# Antibody Fv mutants against a Crp/Fnr family regulator

The target is a Crp/Fnr family transcriptional regulator from Flavobacteriaceae.

Target sequence: MKNLIKYAIKYGLSEDLIQEINLNGKQIEIKKNENILNVGEHSKYIYIVIKGGFISQYFDDNKSKFRTTSFHIDNYHPFMTQPESYFSKKPSDTQIKAFKNSQVIEFHRNTIEKLSLKHKSFDKFCNTHIIEALIFINQIKSKLIGLPKDKLYDYLLEEHGPITKNVPSKYIAEFMGVTPQWLSKIKRTS

Starting Fv, numbered sequentially along each chain: VH: QVQLVQSGAEVKKPGSSVKVSCKASGGSFSDYNIHWVRQAPGQGLEYLGYIFPADSNTNYNEKFKGRVTITADKSTSTAYMELSSLRSEDTAVYYCARDADGLLPNPFAYWGQGTMVTVSS VL: DVVMTQSPLSLPVTLGQPASISCRSSQSLKTWYPTKLLYWFQQRPGQSPRRLIYKASNRDSGVPDRFSGSGSGTDFTLKISRVEAEDVGVYYCMQDLELPFTFGQGTKLEIK

Computed backbone of the complex, before any changes:
């Protein structure tokens, strides 16, 4: 919560506006391994992760199991939705699962729209955050494609420490496209 | 070409107030933070606060709480910084600065020429 | 407040030689993303400050390529590959991680 306030103030949101935003959010607890979004559901919400963390997963038909594609952790990429479903109003092709007991603040799309119409600073904040998230995702994607797997883990450790410190190794391995055994070996020899 | 032109030098007595203006040209005024920074003679830079003109939202350095007021007039593209209850240690050059163009915060890309405020008894 | 510590505070350099200025922050200069929230400014004698480097390593338009920024976490460096006479002035680092934005003490670059 303190880091969210610092972040928002830096972008021109007043403390009074931040308090109004918090009053319009719904605090929800999600237990470890529970989904906050299932495949086939419509995502109508933006979530802010205030404690714990989540993974986004799609179903890999070739291996008949889910694969991890992104992470949302308190103090690390904490703004969470399924963008295709949220913005295009289509059923989600991914699920979002808590990897530990978690707390979020939930905002309905209509609440976000009303706040953006009422406050130019909130509208700018939302647009700025979307752009920062896009840049962040693009940077990771470039490394995921371009680095050898041992160098990719070094990159995550150096530049994305919250992932390596908080996320169970099996989901990191899914994200990297390696086996858990291979990842264990790399962690010992790095 | 974004330009920031500030008001002229001022000499003030202790206990009075000063109001420095910062007129922006060459870009959108209301969509970017306007920051205020000061520099005492022979010293480094010290942050005062900012205004976001579109909403008139302000945030101040706690050190100056109750003495600094930042305002903006969108119709003239001018920001103002007022410092009250002046002391001799408030003698400094006062600068305004604006964020770079673009949607991401990118502070202090453009600077005014500075306004010398001298507080002497 | 985030404390910014520069070294050296005085930097005499021979024309044409490299110069290096260090800046250390009291906490890591990134948000929820790996963007590095560190900036470098030059203030020539009698002038307003001018931004040289934004987000640790990006040169502003019109800044010569002899200036470069690097670093991560809490440790950052401004380098001048070959000092020229017009480089005389005071250099400041700054953080925008949180308000109030804070500056280093300044490094005065002089020609020997």

None of these antibodies has been made or assayed; all structures and binding effects are predictions.

## Light CDR1 and the first two heavy loops

The first mutant, light Y33F, alters a tyrosine that lies against target H77, H129, E132, A133 and F136 and hydrogen-bonds to H129. Its rank is essentially unchanged, so the starting Fv remains the working design. Phenylalanine keeps the packing without the hydrogen bond, suggesting that the hydroxyl adds little.

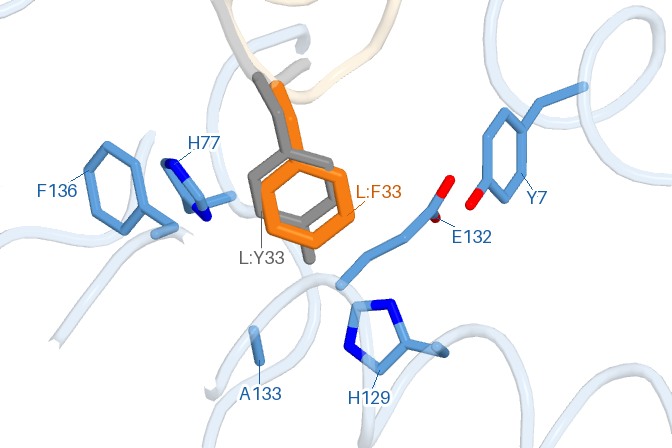
Light Y33F, with the old side chain gray, the new one orange, and target residues including H77, H129 and F136 blue. These views use one predicted model apiece and draw its polar contacts as dashes; the text follows the consensus of the predictions, so the two can differ.

Heavy N57F replaces an asparagine that touches target S14 and hydrogen-bonds to S121 and the G12 backbone. The modelled interaction gets weaker. The ring rests on target G12, L13 and S14 but forms neither bond, and heavy D55 and N59 lose contacts too. The added packing probably cannot repay these losses.

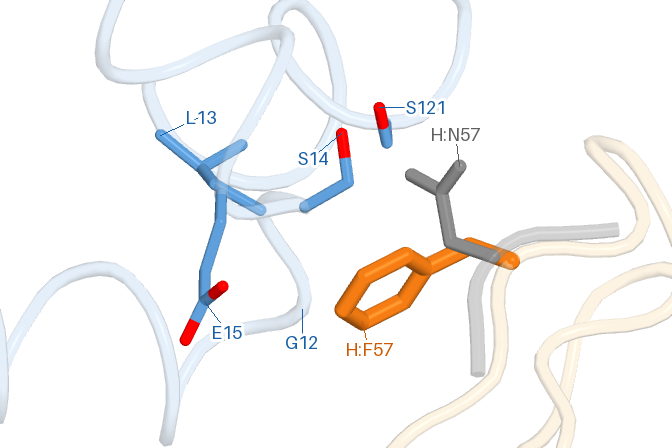
Heavy N57F beside target G12, L13, S14 and S121.

Heavy N57L puts leucine in place of the same hydrogen-bonding asparagine. This mutant also ranks lower. Leucine retains only the contact with target S14, and heavy N59 leaves target I9, consistent with a site suited to a small polar residue.

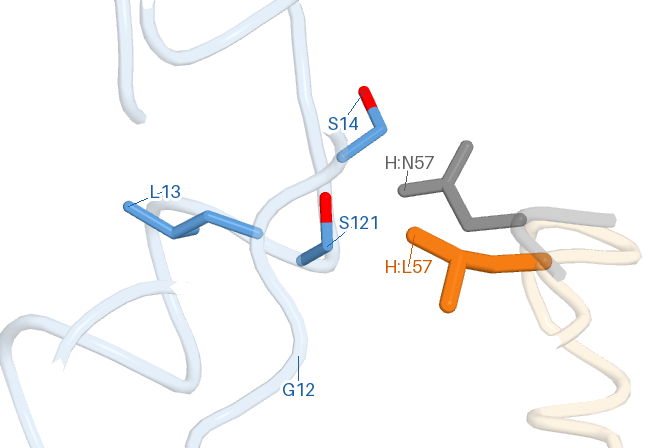
Heavy N57L beside target G12, S14 and S121.

Heavy D31S changes an aspartate that forms a salt bridge with target K120 and bonds through its backbone to K124. The ranking holds steady, and aspartate stays. Serine preserves only the backbone bond, so the salt bridge appears dispensable.

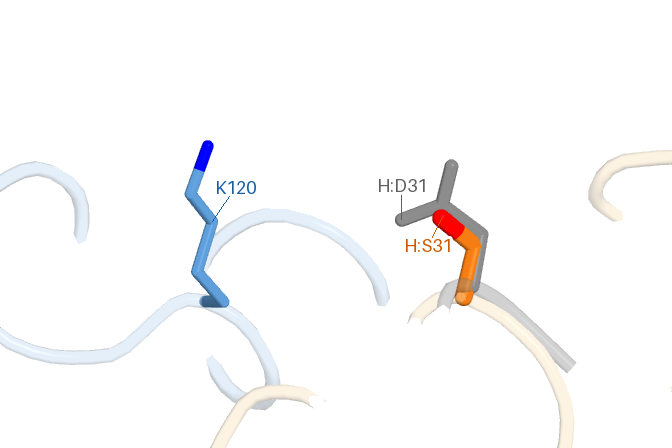
Heavy D31S with target K120.

## Light CDR1 and the wider heavy-chain surface

Light W32F alters a tryptophan nestled among target N3, L4, Y7, N75, Y76, P78 and F79. The modelled interaction gets stronger, and this becomes the working design. Phenylalanine keeps all those neighbours except Y76 and gains a backbone-to-backbone hydrogen bond with target H77. Light Y33 also bonds to H77, while heavy D31 loses its salt bridge. The smaller ring may let the loop settle into better bonding geometry.

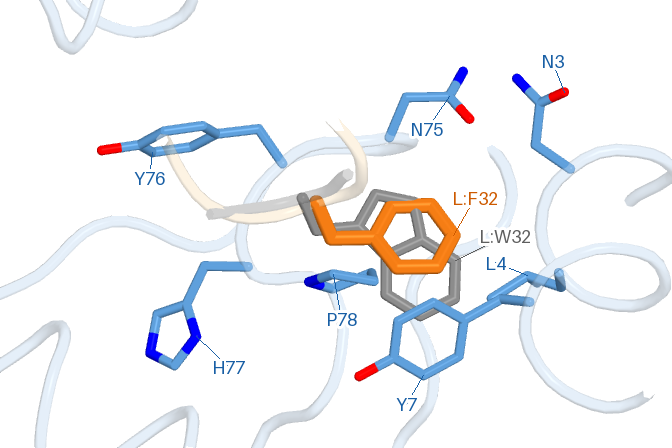
Light W32F among target L4, Y7, Y76, H77 and P78.

The next mutant combines heavy F52S/P105L/P107S with light F32S. Heavy F52 contacts target S121 and K124, heavy P105 contacts Y11 and T128, heavy P107 has no stable partner, and light F32 fills the site just described. The combination ranks far lower. Heavy S52 only grazes target G12, heavy L105 meets K10 and Y11, and heavy S107 remains unengaged. Light S32 bonds to the target N75 and H77 backbones but packs only against P78. Removing two aromatic rings is a plausible cause, although the individual effects cannot be separated here.

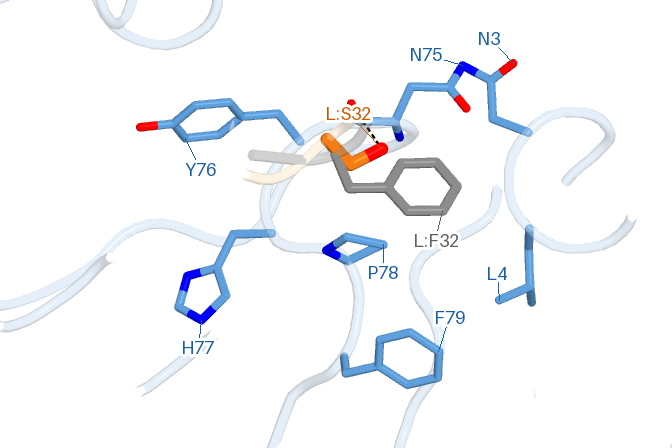
Light F32S, from the combined mutant, with target L4, N75, H77 and P78.

Heavy N33F replaces an asparagine that merely brushes target K10. The mutant ranks higher and is carried forward. The ring reaches target Y11, G12 and K124, and heavy N59 gains a hydrogen bond to the target L13 backbone. Phenylalanine likely fills underused space between two stretches of the target.

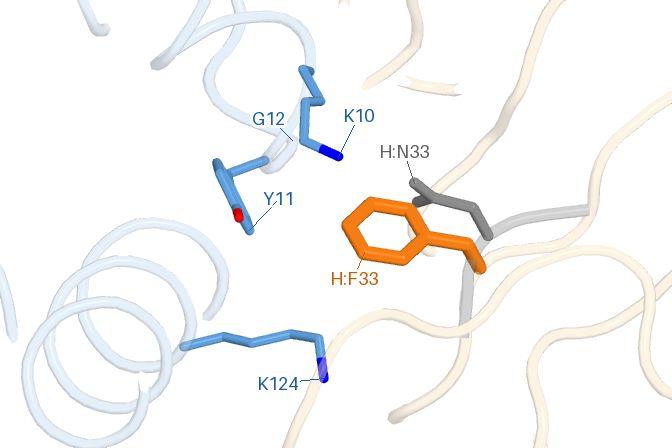
Heavy N33F with target K10, Y11, G12 and K124.

Light K30R changes a lysine in marginal contact with target E158 and E159. The modelled interaction is about as strong as before, and the change is not adopted. Arginine lies against target Y76, while heavy N57 loses contact with S14; the two effects may offset each other.

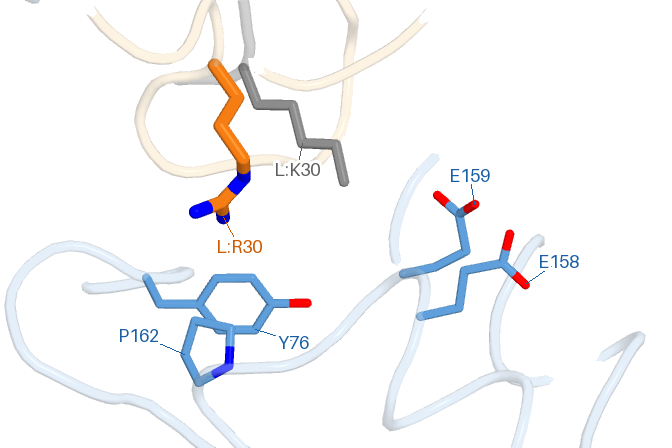
Light K30R near target Y76, E158, E159 and P162.

Heavy F52Y adds a hydroxyl to a ring that now contacts target K120, S121 and K124. With no real shift in rank, phenylalanine stays. Tyrosine still covers target S121 and K124, which may suffice, although the K120 contact and the bond from light Y33 to target H129 disappear.

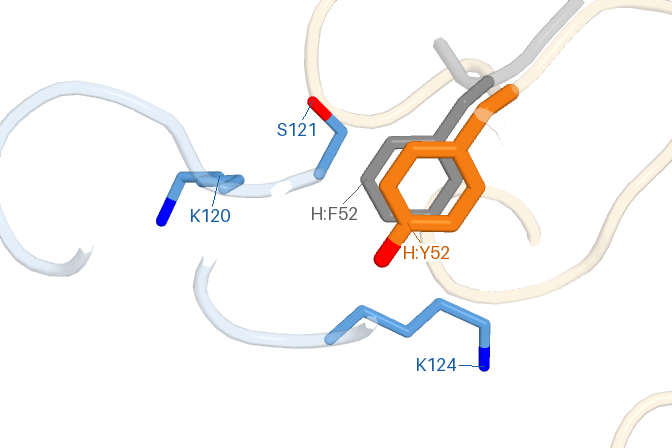
Heavy F52Y against target K120, S121 and K124.

Light F32S, this time alone, removes the ring held by target N3, L4, Y7, N75, P78 and F79. The modelled interaction weakens. Serine touches target Y76 and bonds to the N75 backbone, but both light-chain hydrogen bonds to H77 vanish, as does the salt bridge from light D96 to target K10. A small polar group apparently cannot replace a ring in this largely hydrophobic site.

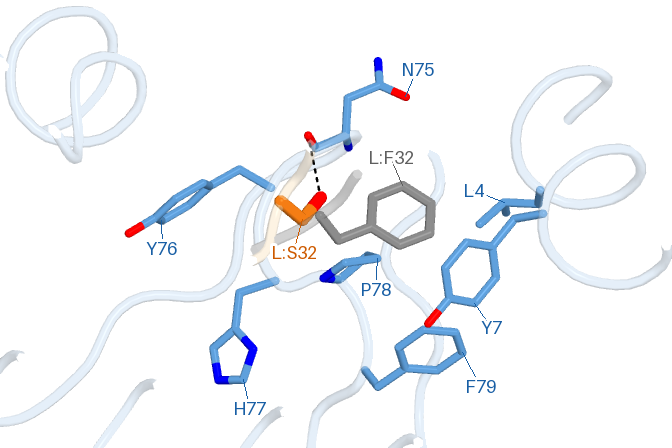
Light F32S among target L4, Y7, N75, Y76 and F79.

## The three heavy loops

Heavy L103N alters a CDR3 leucine resting on target I131. The mutant ranks level with the working design and is set aside. Asparagine keeps that contact and bonds through its backbone to target T128, while heavy CDR2 gains and loses contacts. The position seems not to require a hydrophobic side chain.

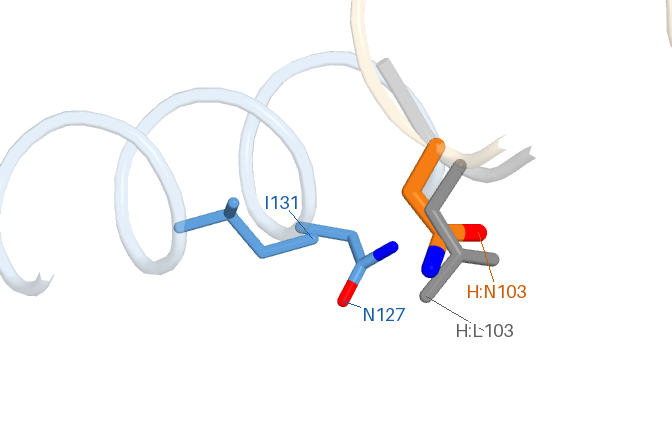
Heavy L103N beside target N127 and I131.

Heavy N57Y replaces the asparagine that still bonds to the target G12 backbone and touches S14. It ranks lower. Tyrosine contacts target S14, L17 and S121 and bonds to H119, but the G12 bond is gone, along with the bond from heavy N59 to target L13. All three replacements here lose the G12 bond and disturb heavy N59, suggesting a shared cause.

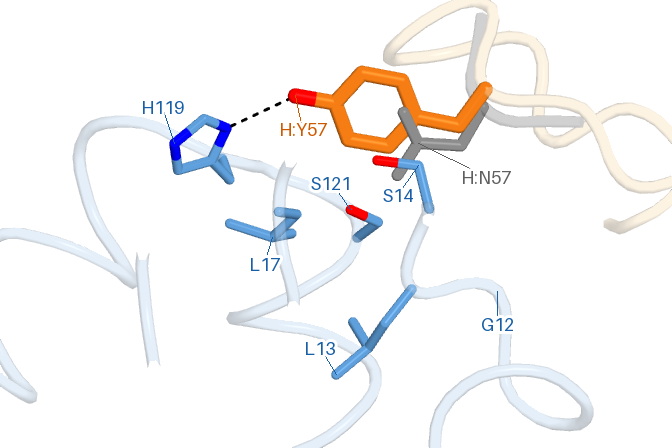
Heavy N57Y with target G12, S14, L17, H119 and S121.

Heavy F33M exchanges the ring on target Y11, G12 and K124 for a flexible chain. The modelled interaction is little altered, and phenylalanine is retained. Methionine only skims target K10, Y11 and G12, so the contacts do not explain the tie. Hydrophobic bulk may matter more than the ring's particular contacts.

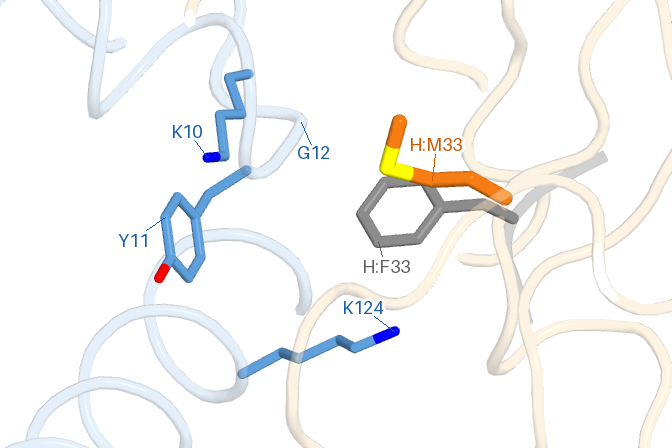
Heavy F33M near target K10, Y11, G12 and K124.

Heavy L104Q changes a leucine lying across target T128, I131 and E132. The rank is comparable, and leucine stays. Glutamine loses target E132 but still covers T128 and I131, probably because its methylene groups can supply similar packing.

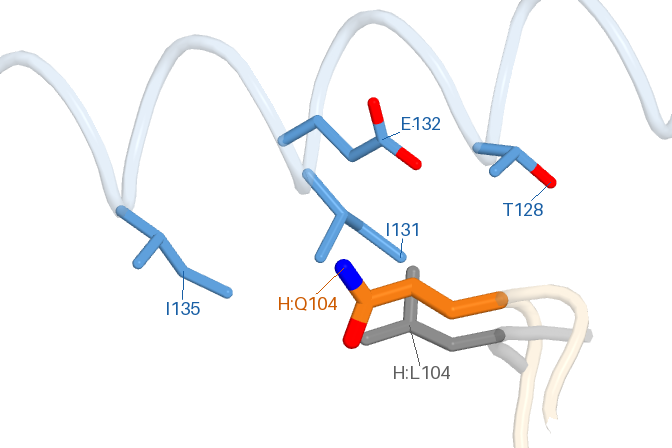
Heavy L104Q along target T128, I131, E132 and I135.

## Both CDR1 loops and heavy CDR3

Heavy D101L is combined with light K30R/T31F/T35S. Beforehand, light T31 touches target Y7, light K30 grazes E158 and E159, and the other two residues make no lasting target contact. The modelled interaction gets stronger, making this the working design. Light F31 spans target N3 and Y7, and light R30 meets Y76 and P162. Light S35 brushes target E132, while heavy L101 stays unengaged. Nearby, light Y33 gains target F79 but loses its H129 bond. Broader light CDR1 packing may explain the gain, but no single change can be credited, and K30R alone is neutral.

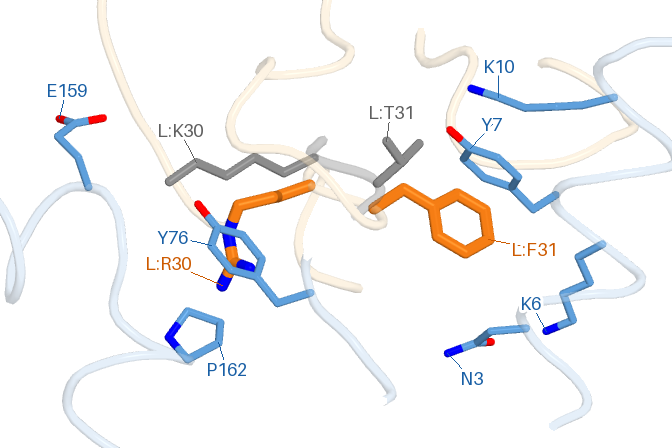
Light K30R/T31F with target N3, Y7, Y76 and P162.

Heavy D31S recurs in this background, where aspartate makes only its backbone bond to target K124. Again the rank hardly moves, and the working design stands. Serine keeps the bond, as expected for a main-chain contact.

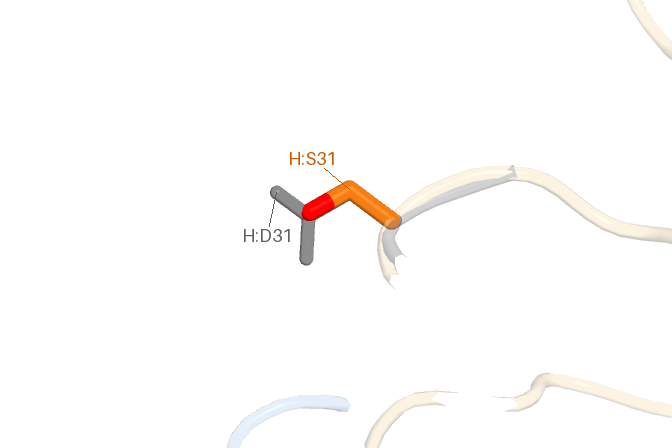
Heavy D31S, with no target residue near enough to be drawn.

## The whole interface

The best design carries heavy N33F/D101L and light K30R/T31F/W32F/T35S. It ranks far higher than the starting Fv, and its interface is predicted with confidence.

Final sequence: VH: QVQLVQSGAEVKKPGSSVKVSCKASGGSFSDYFIHWVRQAPGQGLEYLGYIFPADSNTNYNEKFKGRVTITADKSTSTAYMELSSLRSEDTAVYYCARDALGLLPNPFAYWGQGTMVTVSS VL: DVVMTQSPLSLPVTLGQPASISCRSSQSLRFFYPSKLLYWFQQRPGQSPRRLIYKASNRDSGVPDRFSGSGSGTDFTLKISRVEAEDVGVYYCMQDLELPFTFGQGTKLEIK

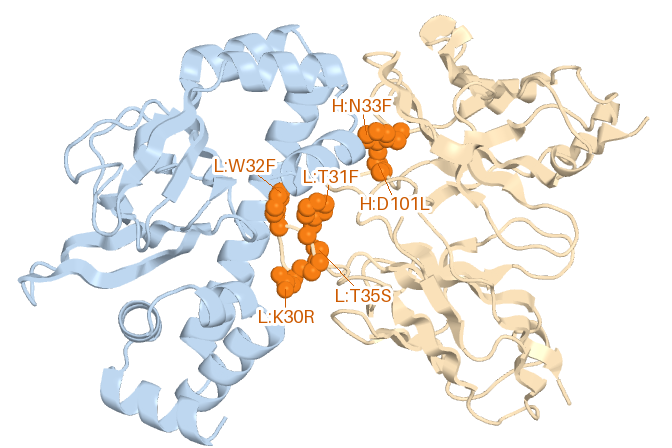
The final complex, with the target pale blue, the binder pale orange and side chains that differ from the start as orange spheres.

The predictions favor an aromatic light CDR1. Light position 32, facing target L4, Y7, P78 and F79, does better with phenylalanine than with tryptophan or serine. Light 33 accepts tyrosine or phenylalanine against target H77 and F136. Light R30 and F31 widen this patch, though their benefit is seen only within a combined change.

On the heavy chain, the models favor phenylalanine or methionine at 33, near target Y11 and G12, and asparagine at 57 to bond with the G12 backbone. Either phenylalanine or tyrosine serves at heavy 52, against target S121 and K124. Heavy 31, 103 and 104 tolerate the polar replacements tried. The changes predicted to weaken binding, and so to avoid, are bulky or hydrophobic residues at heavy 57 and serine at light 32, especially together with heavy F52S/P105L/P107S.